Biochemist: Which surface does this nanobody cover on its target, a MoaD/ThiS family protein from Candidatus Verstraetearchaeota?

Target: MKVRVKYMAVLRGLSKDPEKDVDFNGSTLAELVDFLRGAEAEPLKSRMFGEGDKMRPDIVVFINDSDSMLTGGMASPLKEGDEIVFLPSVHGG

Starting nanobody: QVQLQESGGGLVQAGGSLRLSCAASGSTLSDYMTTWYRQAPGKQREWVATMIDPEDLAYASSVEGRFTLSRDNAKNTVYLQMNSLKPEDTAVYYCNLRDIYVMYWGQGTQVTVSS

Co-folded model of the target and the binder:
């Protein structure tokens, strides 16, 4: 499945290619995130993933401009051509 | 208690401009990520733009280049400058303050763009 991935705010500066098409084997946000965990390099990887290689809780995800918490969280279904935006929450430093 | 007050909505012709305001009380805006969402009748609430801080801004593809975020710390207010408005921008616009622990919403302000 091919989707558009965008890293924004501080994640943009940590990524060599902050806006790209990603072709991965899967159909959910969780499966995309698993693929990105394996594919992305430092320093982006350490900012996005923490304990147990889980995505950090301050990372907000939008799927076609919908908050992923409204579409099923990590179980959110993805479709071919979807736009996935990753944003950090930068509070408490 | 934290309260958010949106203002600046109204009726405008296509191609026009509006500036929305989100004024906060009971908390300091700079401690939070401020997000604008919008919701048209019968549609999901959708992301518009986010300020993590004044140098870390993000915009949805549909508004990038037309909408601009700014903040006035002295007034504890975030602004959304909306230029080149289109009928598709018609919605109730909501201000949201968020971190990993809490989320606060305003009541919304109506924006109507006529052709």
């Amino acid at each position: 499945m091919k989707v558009r991935v965008k890293y924004m705010a501080v994640l943009r500066g940590l990524s060599k290619d902050p806006e790209k098409d990603v072709d991965f084997n899967g159909s959910t946000l969780a499966e995309l995130v698993d693929f990105l965990r394996g594919a992305e390099a430092e320093p982006l990887k350490s900012r996005m993933f923490g304990e147990g290689d889980k995505m950090r809780p301050d990372i907000v995800v939008f799927i076609n401009d919908s908050d992923s918490m409204l579409t099923g969280g990590m179980a959110s279904p993805l479709k071919e051509g979807d736009e996935i935006v990753f944003l950090p929450s930068v509070h408490g430093g | 208690q934290v309260q958010l007050q949106e203002s600046g909505g109204g009726l405008v012709q296509a191609g026009g401009s509006l500036r929305l305001s989100c004024a906060a009380s009971g908390s300091t805006l700079s401690d939070y990520m401020t997000t604008w969402y919008r919701q048209a009748p019968g549609k999901q609430r959708e992301w518009v733009a986010t300020m993590i801080d004044p140098e870390d801004l993000a915009y949805a593809s549909s508004v990038e280049g037309r909408f601009t975020l700014s903040r006035d710390n002295a007034k504890n207010t975030v602004y959304l400058q909306m230029n080149s408005l289109k009928p598709e921008d018609t919605a109730v616009y909501y201000c949201n303050l968020r971190d990993i622990y809490v989320m606060y919403w305003g009541q919304g302000t109506q924006v109507t763009v006529s052709s």

Structural biologist: A largely hydrophobic patch of strands, bordered by acidic loops and the C-terminal tail. Structures and outcomes here are all computed, with nothing measured in a lab. Numbering is sequential along each chain, without an antibody scheme. Each variant is built on and compared with the reference, the best design so far.

Biochemist: The binder's Ala58, in CDR2, rests against the target's Met8. Should I expect p.Ala58Arg to boost binding?

Structural biologist: No, expect a steep decline. No reliable pose emerges, so the cause is uncertain; arginine may be hard to accommodate in this arrangement.

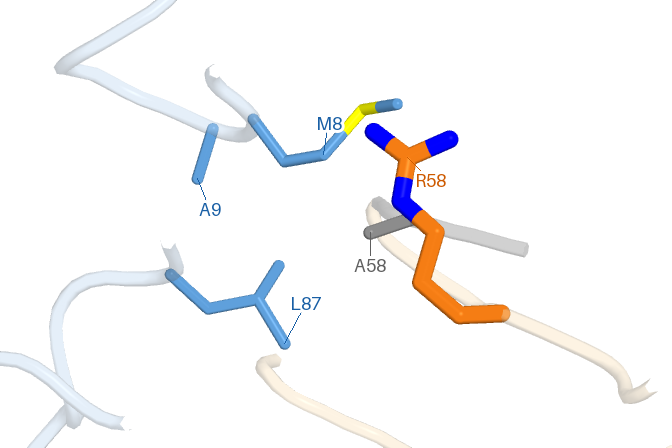
Substitution p.Ala58Arg near target Met8, Ala9 and Leu87, with the old side chain gray, the new orange and target residues blue. Throughout, dashed lines are the polar contacts of just the one model drawn; some don't hold up in repeat predictions, and the text doesn't count them.

Biochemist: CDR3's Ile100 touches the target's Asp58. Can you tell me whether p.Ala58Arg with p.Ile100Lys damages the interface?

Structural biologist: Yes, predicted binding suffers. Lysine could complement that aspartate, but no dependable pose supports this.

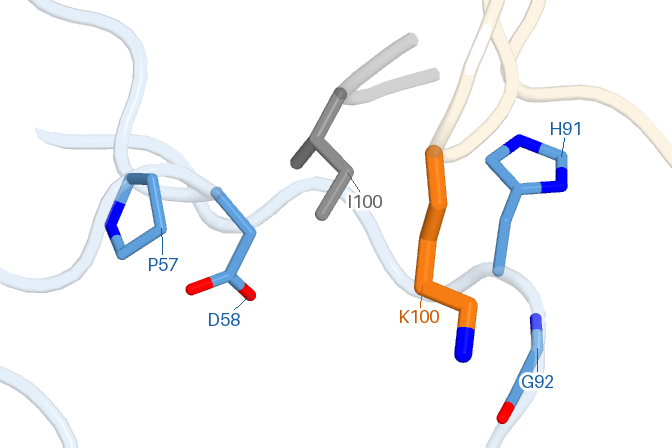
Substitution p.Ile100Lys, overlaid on the reference pose, near target Pro57, Asp58 and His91.

Biochemist: Binder Tyr59, like Ala58, lies by target Met8, though it only grazes it. Say what p.Ala58Tyr with p.Tyr59Met does to the interaction.

Structural biologist: It is predicted to loosen it. The placement is uncertain, and neither substitution can be singled out.

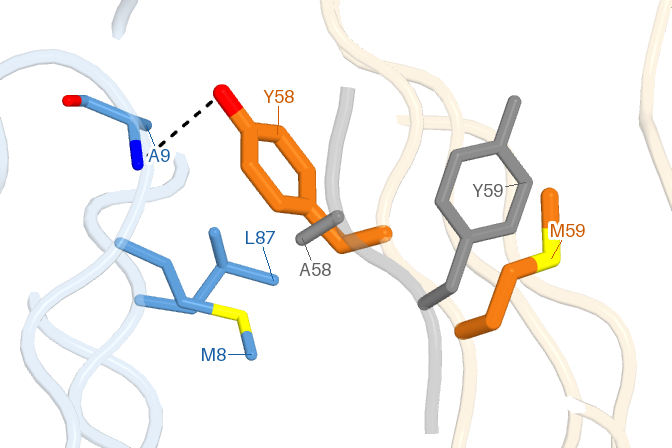
Substitutions p.Ala58Tyr and p.Tyr59Met near target Met8, Ala9 and Leu87.

Biochemist: Pro54 in CDR2 and Tyr101 in CDR3 make no stable contact. Is the variant with p.Pro54Gly and p.Tyr101Glu predicted to bind more strongly?

Structural biologist: Yes, it appears to, and it becomes the reference. Neither new residue engages the target steadily, but binder Met33 gains target Leu87, and binder Ile52 gains Pro88. The loops may settle differently, through either substitution or both.

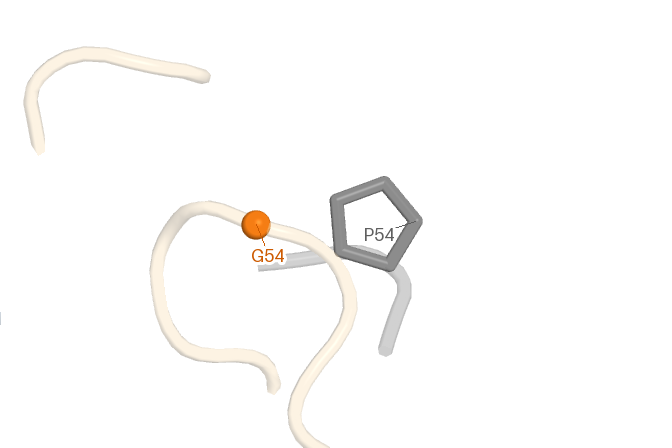
Substitution p.Pro54Gly, with the earlier binder overlaid on the new pose and no target residue close enough to draw.

Biochemist: Binder Leu57 and Asp99 lack steady contacts in this reference. Would p.Leu57Met with p.Asp99Pro be predicted to bind more weakly or more strongly?

Structural biologist: More weakly, most likely. Neither gains a partner, while binder Trp47, Ile52 and Ser61 lose target Met8, Pro88 and Lys6, respectively. That suggests an indirect shift.

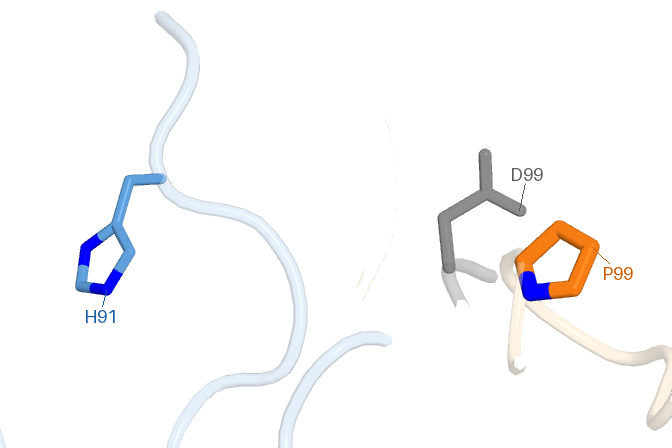
Substitution p.Asp99Pro near target His91.

Biochemist: Binder Ile52 contacts target Leu87, Pro88 and Val90. CDR3's Arg98 lies against target Val60 and forms a salt bridge with Asp67. Should I expect a boost from p.Ile52Leu with p.Arg98Tyr?

Structural biologist: No, expect a large drop, with no trustworthy pose. Tyrosine cannot supply the salt bridge, though leucine may contribute to the loss.

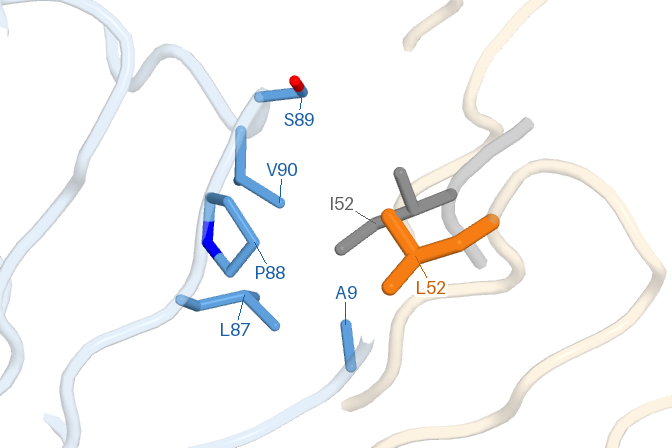
Substitution p.Ile52Leu near target Leu87, Pro88 and Val90.

Biochemist: Binder Ala58 still touches target Met8. Does p.Ala58Arg damage the interface of this reference?

Structural biologist: Yes, binding is expected to suffer badly, again without a credible pose. Gly54 and Glu101 apparently do not suffice to accommodate it.

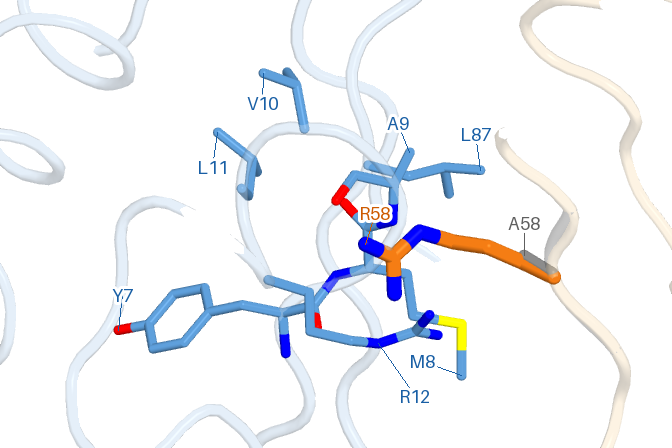
Substitution p.Ala58Arg, overlaid on the reference pose, near target Met8, Ala9 and Leu87.

Biochemist: CDR2's Asp56 sits against target Ala9, and binder Arg98 holds Val60 and Asp67. Say what p.Asp56Ser with p.Arg98Gly does.

Structural biologist: The predicted interaction loosens greatly, and the pose is unresolved. Glycine offers neither arginine's packing nor its charge, but serine's share is unknown.

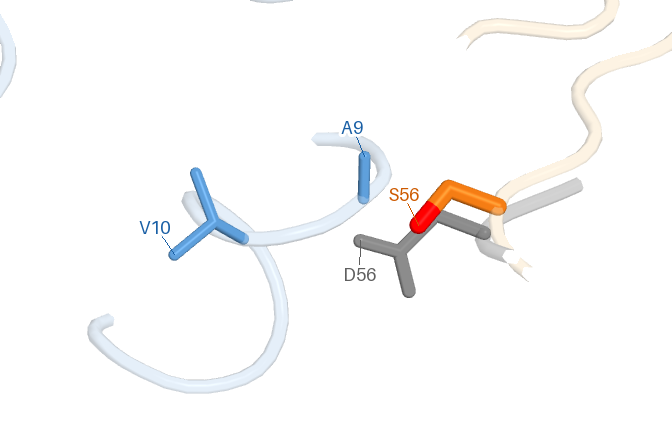
Substitution p.Asp56Ser near target Ala9 and Val10.

Biochemist: Binder Tyr59 brushes target Met8, and Ile100 meets target Asp58. Is p.Tyr59Met with p.Ile100Glu predicted to bind more strongly?

Structural biologist: No, its modelled binding is weaker. Met59 still only brushes Met8, while Glu100 puts a negative charge against Asp58. Repulsion is plausible, although the pairing leaves it unproven.

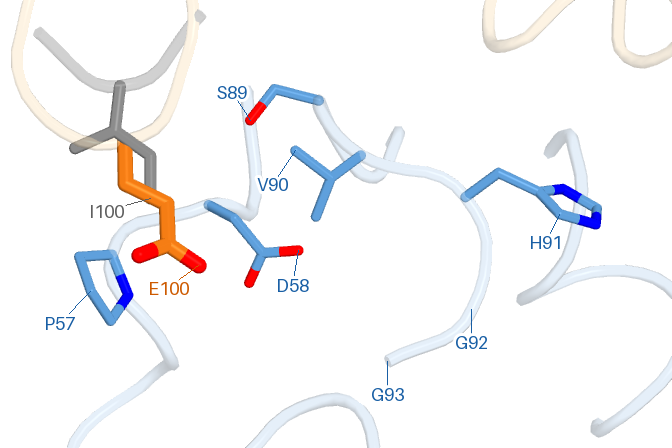
Substitution p.Ile100Glu near target Pro57, Asp58 and His91.

Biochemist: Would p.Arg98Pro alone, replacing the binder's partner for Val60 and Asp67, be predicted to bind more weakly or more strongly?

Structural biologist: Far more weakly, most likely, with no convincing pose. Proline lacks arginine's reach and charge, and may also constrain CDR3.

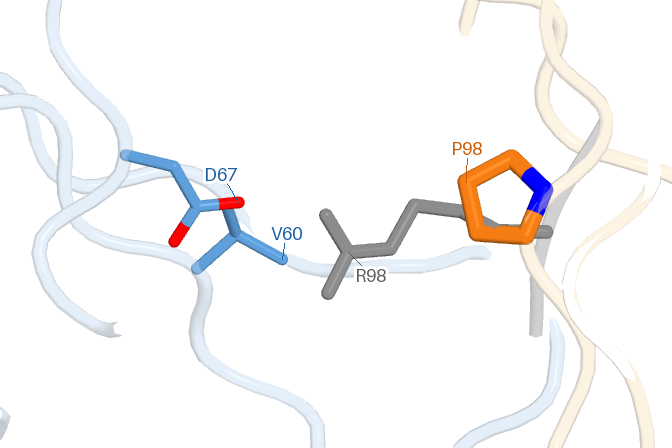
Substitution p.Arg98Pro, overlaid on the reference pose, near target Val60 and Asp67.

Biochemist: CDR2's Asp53 has no consistent partner, while Asp56 touches target Ala9. Should I expect p.Asp53Thr with p.Asp56Glu to boost binding?

Structural biologist: No, expect about the same, so the reference stays. Thr53 hydrogen-bonds to the backbone of target His91; Glu56 keeps Ala9 and also bonds to His91. However, binder Ile52 loses Pro88 and Val90, perhaps cancelling the gain.

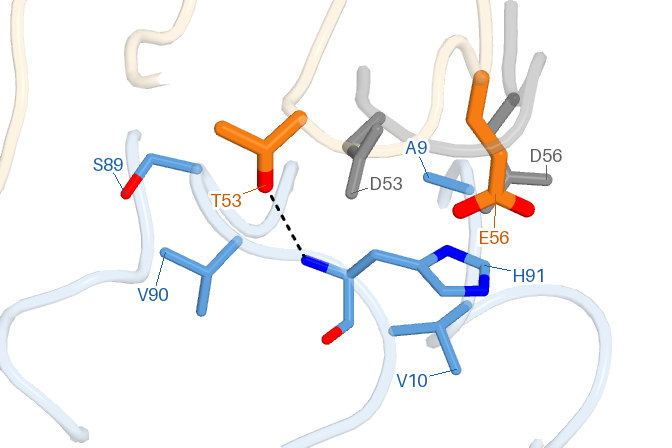
Substitutions p.Asp53Thr and p.Asp56Glu near target Ala9, Val90 and His91.

Biochemist: Can you tell me whether p.Ile52Asn, replacing the side chain against target Leu87, Pro88 and Val90, damages the interface?

Structural biologist: No, it is predicted to benefit binding greatly, and this becomes the reference. Asn52 hydrogen-bonds to the backbone of Pro88, which isoleucine's side chain cannot do. The framework contacts shift too: binder Tyr37 trades target Phe62 for Asp67 and Leu70, and Trp47 trades Met8 and Val85 for Ser66. A polar anchor may reseat the binder.

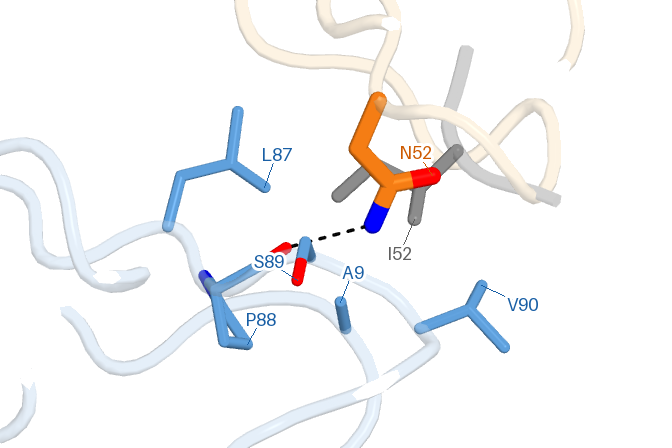
Substitution p.Ile52Asn near target Leu87, Pro88 and Val90.

Biochemist: Binder Arg98 now touches target Met69 as well as Val60 and Asp67. Say what p.Arg98Ile does.

Structural biologist: It is predicted to loosen the interaction sharply, leaving no reliable pose. A branched hydrophobe seems a poor replacement for a long, charged side chain.

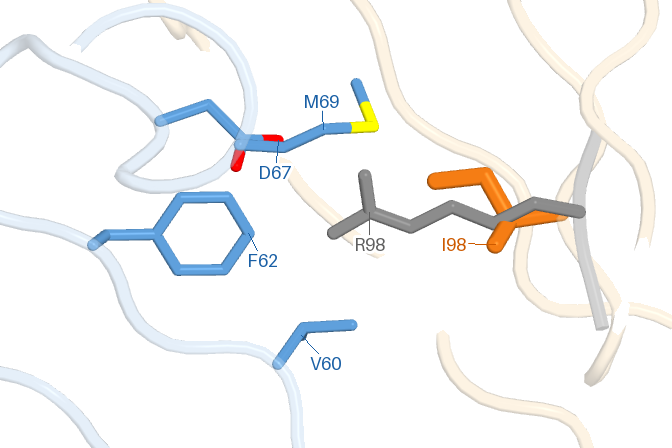
Substitution p.Arg98Ile near target Val60, Asp67 and Met69.

Biochemist: Binder Asn52 bonds to target Pro88, and Glu101 has no steady contact. Is p.Asn52Ile with p.Glu101Asp predicted to bind more strongly?

Structural biologist: No, its computed binding is much weaker. Ile52 touches target Pro88, Val90 and His91 without the hydrogen bond, and the framework contacts largely revert. Asp101 stays disengaged. Since p.Ile52Asn helped alone, its reversal is the likelier cause.

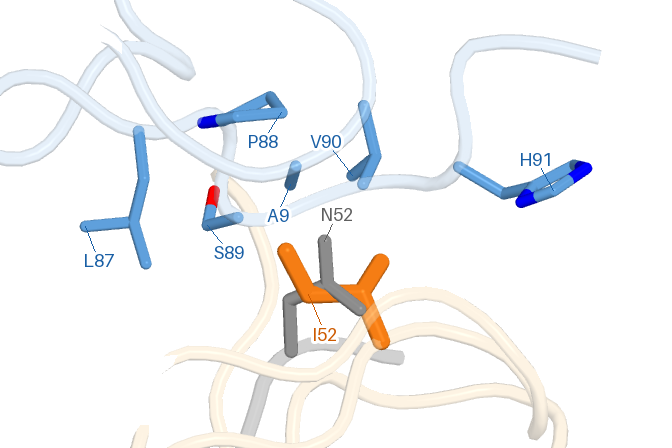
Substitution p.Asn52Ile near target Pro88, Val90 and His91.

Biochemist: CDR1's Met33 lies on target Val60 and Leu87, and Asp56 on Ala9. Would p.Met33Val with p.Asp56Glu be expected to bind more weakly or more strongly?

Structural biologist: Much more weakly, most likely, and the pose is doubtful. Valine may be too short to span that patch. Glu56 was tolerated earlier, but with another partner and reference, so it is not cleared.

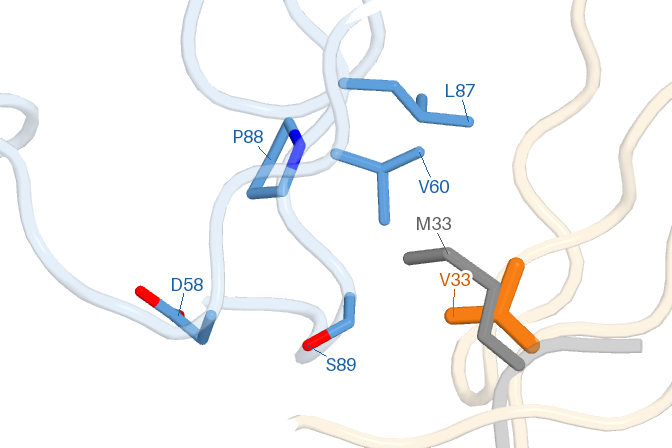
Substitution p.Met33Val near target Val60 and Leu87.

Biochemist: Binder Ala58 now only skims target Met8, Val85 and Leu87, while Ile100 contacts Pro57 and Asp58. Should I expect p.Ala58Arg with p.Ile100Lys to boost binding here?

Structural biologist: Yes, a boost is likely, and both are kept. Arg58 lies against target Phe62 and Val85, hydrogen-bonds to Asn64's backbone and forms a salt bridge with Glu83. Lys100 retains Pro57 and Asp58. Binder Trp47 loses its backbone bond to Asp65 but gains contact with Asp67. The credit cannot be divided. This pair lowered predicted binding in the starting design, so context matters; perhaps the shift accompanying Asn52 makes room for arginine.

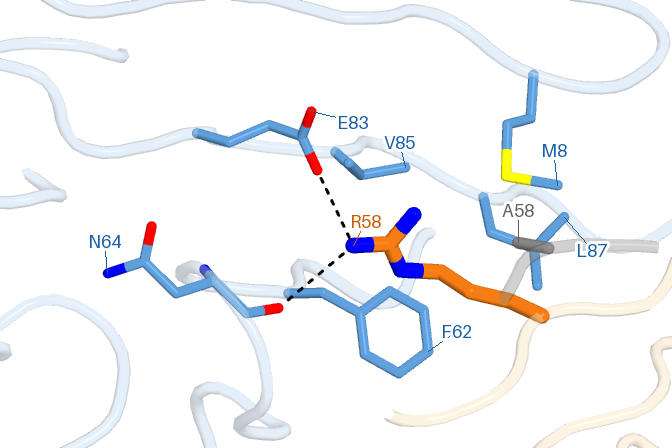
Substitution p.Ala58Arg near target Phe62, Asn64, Glu83 and Val85.

Biochemist: Which design is best overall?

Structural biologist: That variant, carrying p.Ile52Asn, p.Pro54Gly, p.Ala58Arg, p.Ile100Lys and p.Tyr101Glu. Its modelled interface is confident, and its predicted binding far exceeds the starting design's.

Final nanobody: QVQLQESGGGLVQAGGSLRLSCAASGSTLSDYMTTWYRQAPGKQREWVATMNDGEDLRYASSVEGRFTLSRDNAKNTVYLQMNSLKPEDTAVYYCNLRDKEVMYWGQGTQVTVSS

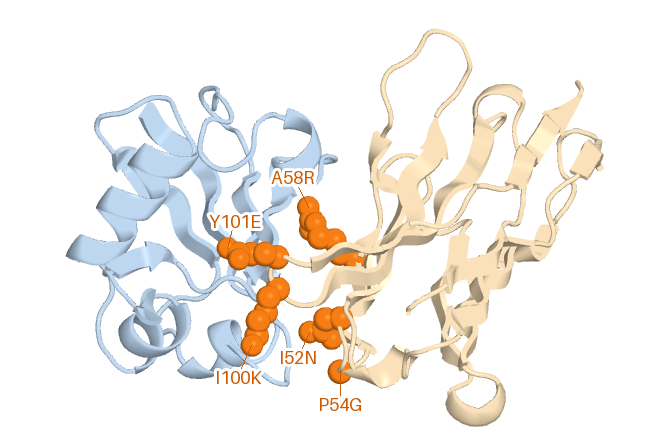
The final complex, with the target pale blue, the binder pale orange and side chains differing from the start as orange spheres.

Biochemist: What does this target want from a binder?

Structural biologist: The predictions favor a hydrophobic center with polar anchors. Binder Met33 covers target Val60 and Leu87, while aromatic Tyr37 and Trp47 cover the stretch from Phe62 to Leu70. Binder position 52 favors asparagine, bonding to the target's backbone at Pro88, and binder Asp53 bonds to the tail at Val90 and His91. Binder position 98 favors arginine: every variant replacing it fares far worse, although the final model retains only its Val60 contact, so the salt bridge may not be the whole explanation.

Binder Arg58 and Lys100 suit the target's acidic edges at Glu83 and Asp58, but are favored only as a pair, with Asn52, Gly54 and Glu101 present. The predictions discourage Arg58 in the earlier backgrounds and, less certainly, an acid at binder position 100 or a shorter side chain at 33.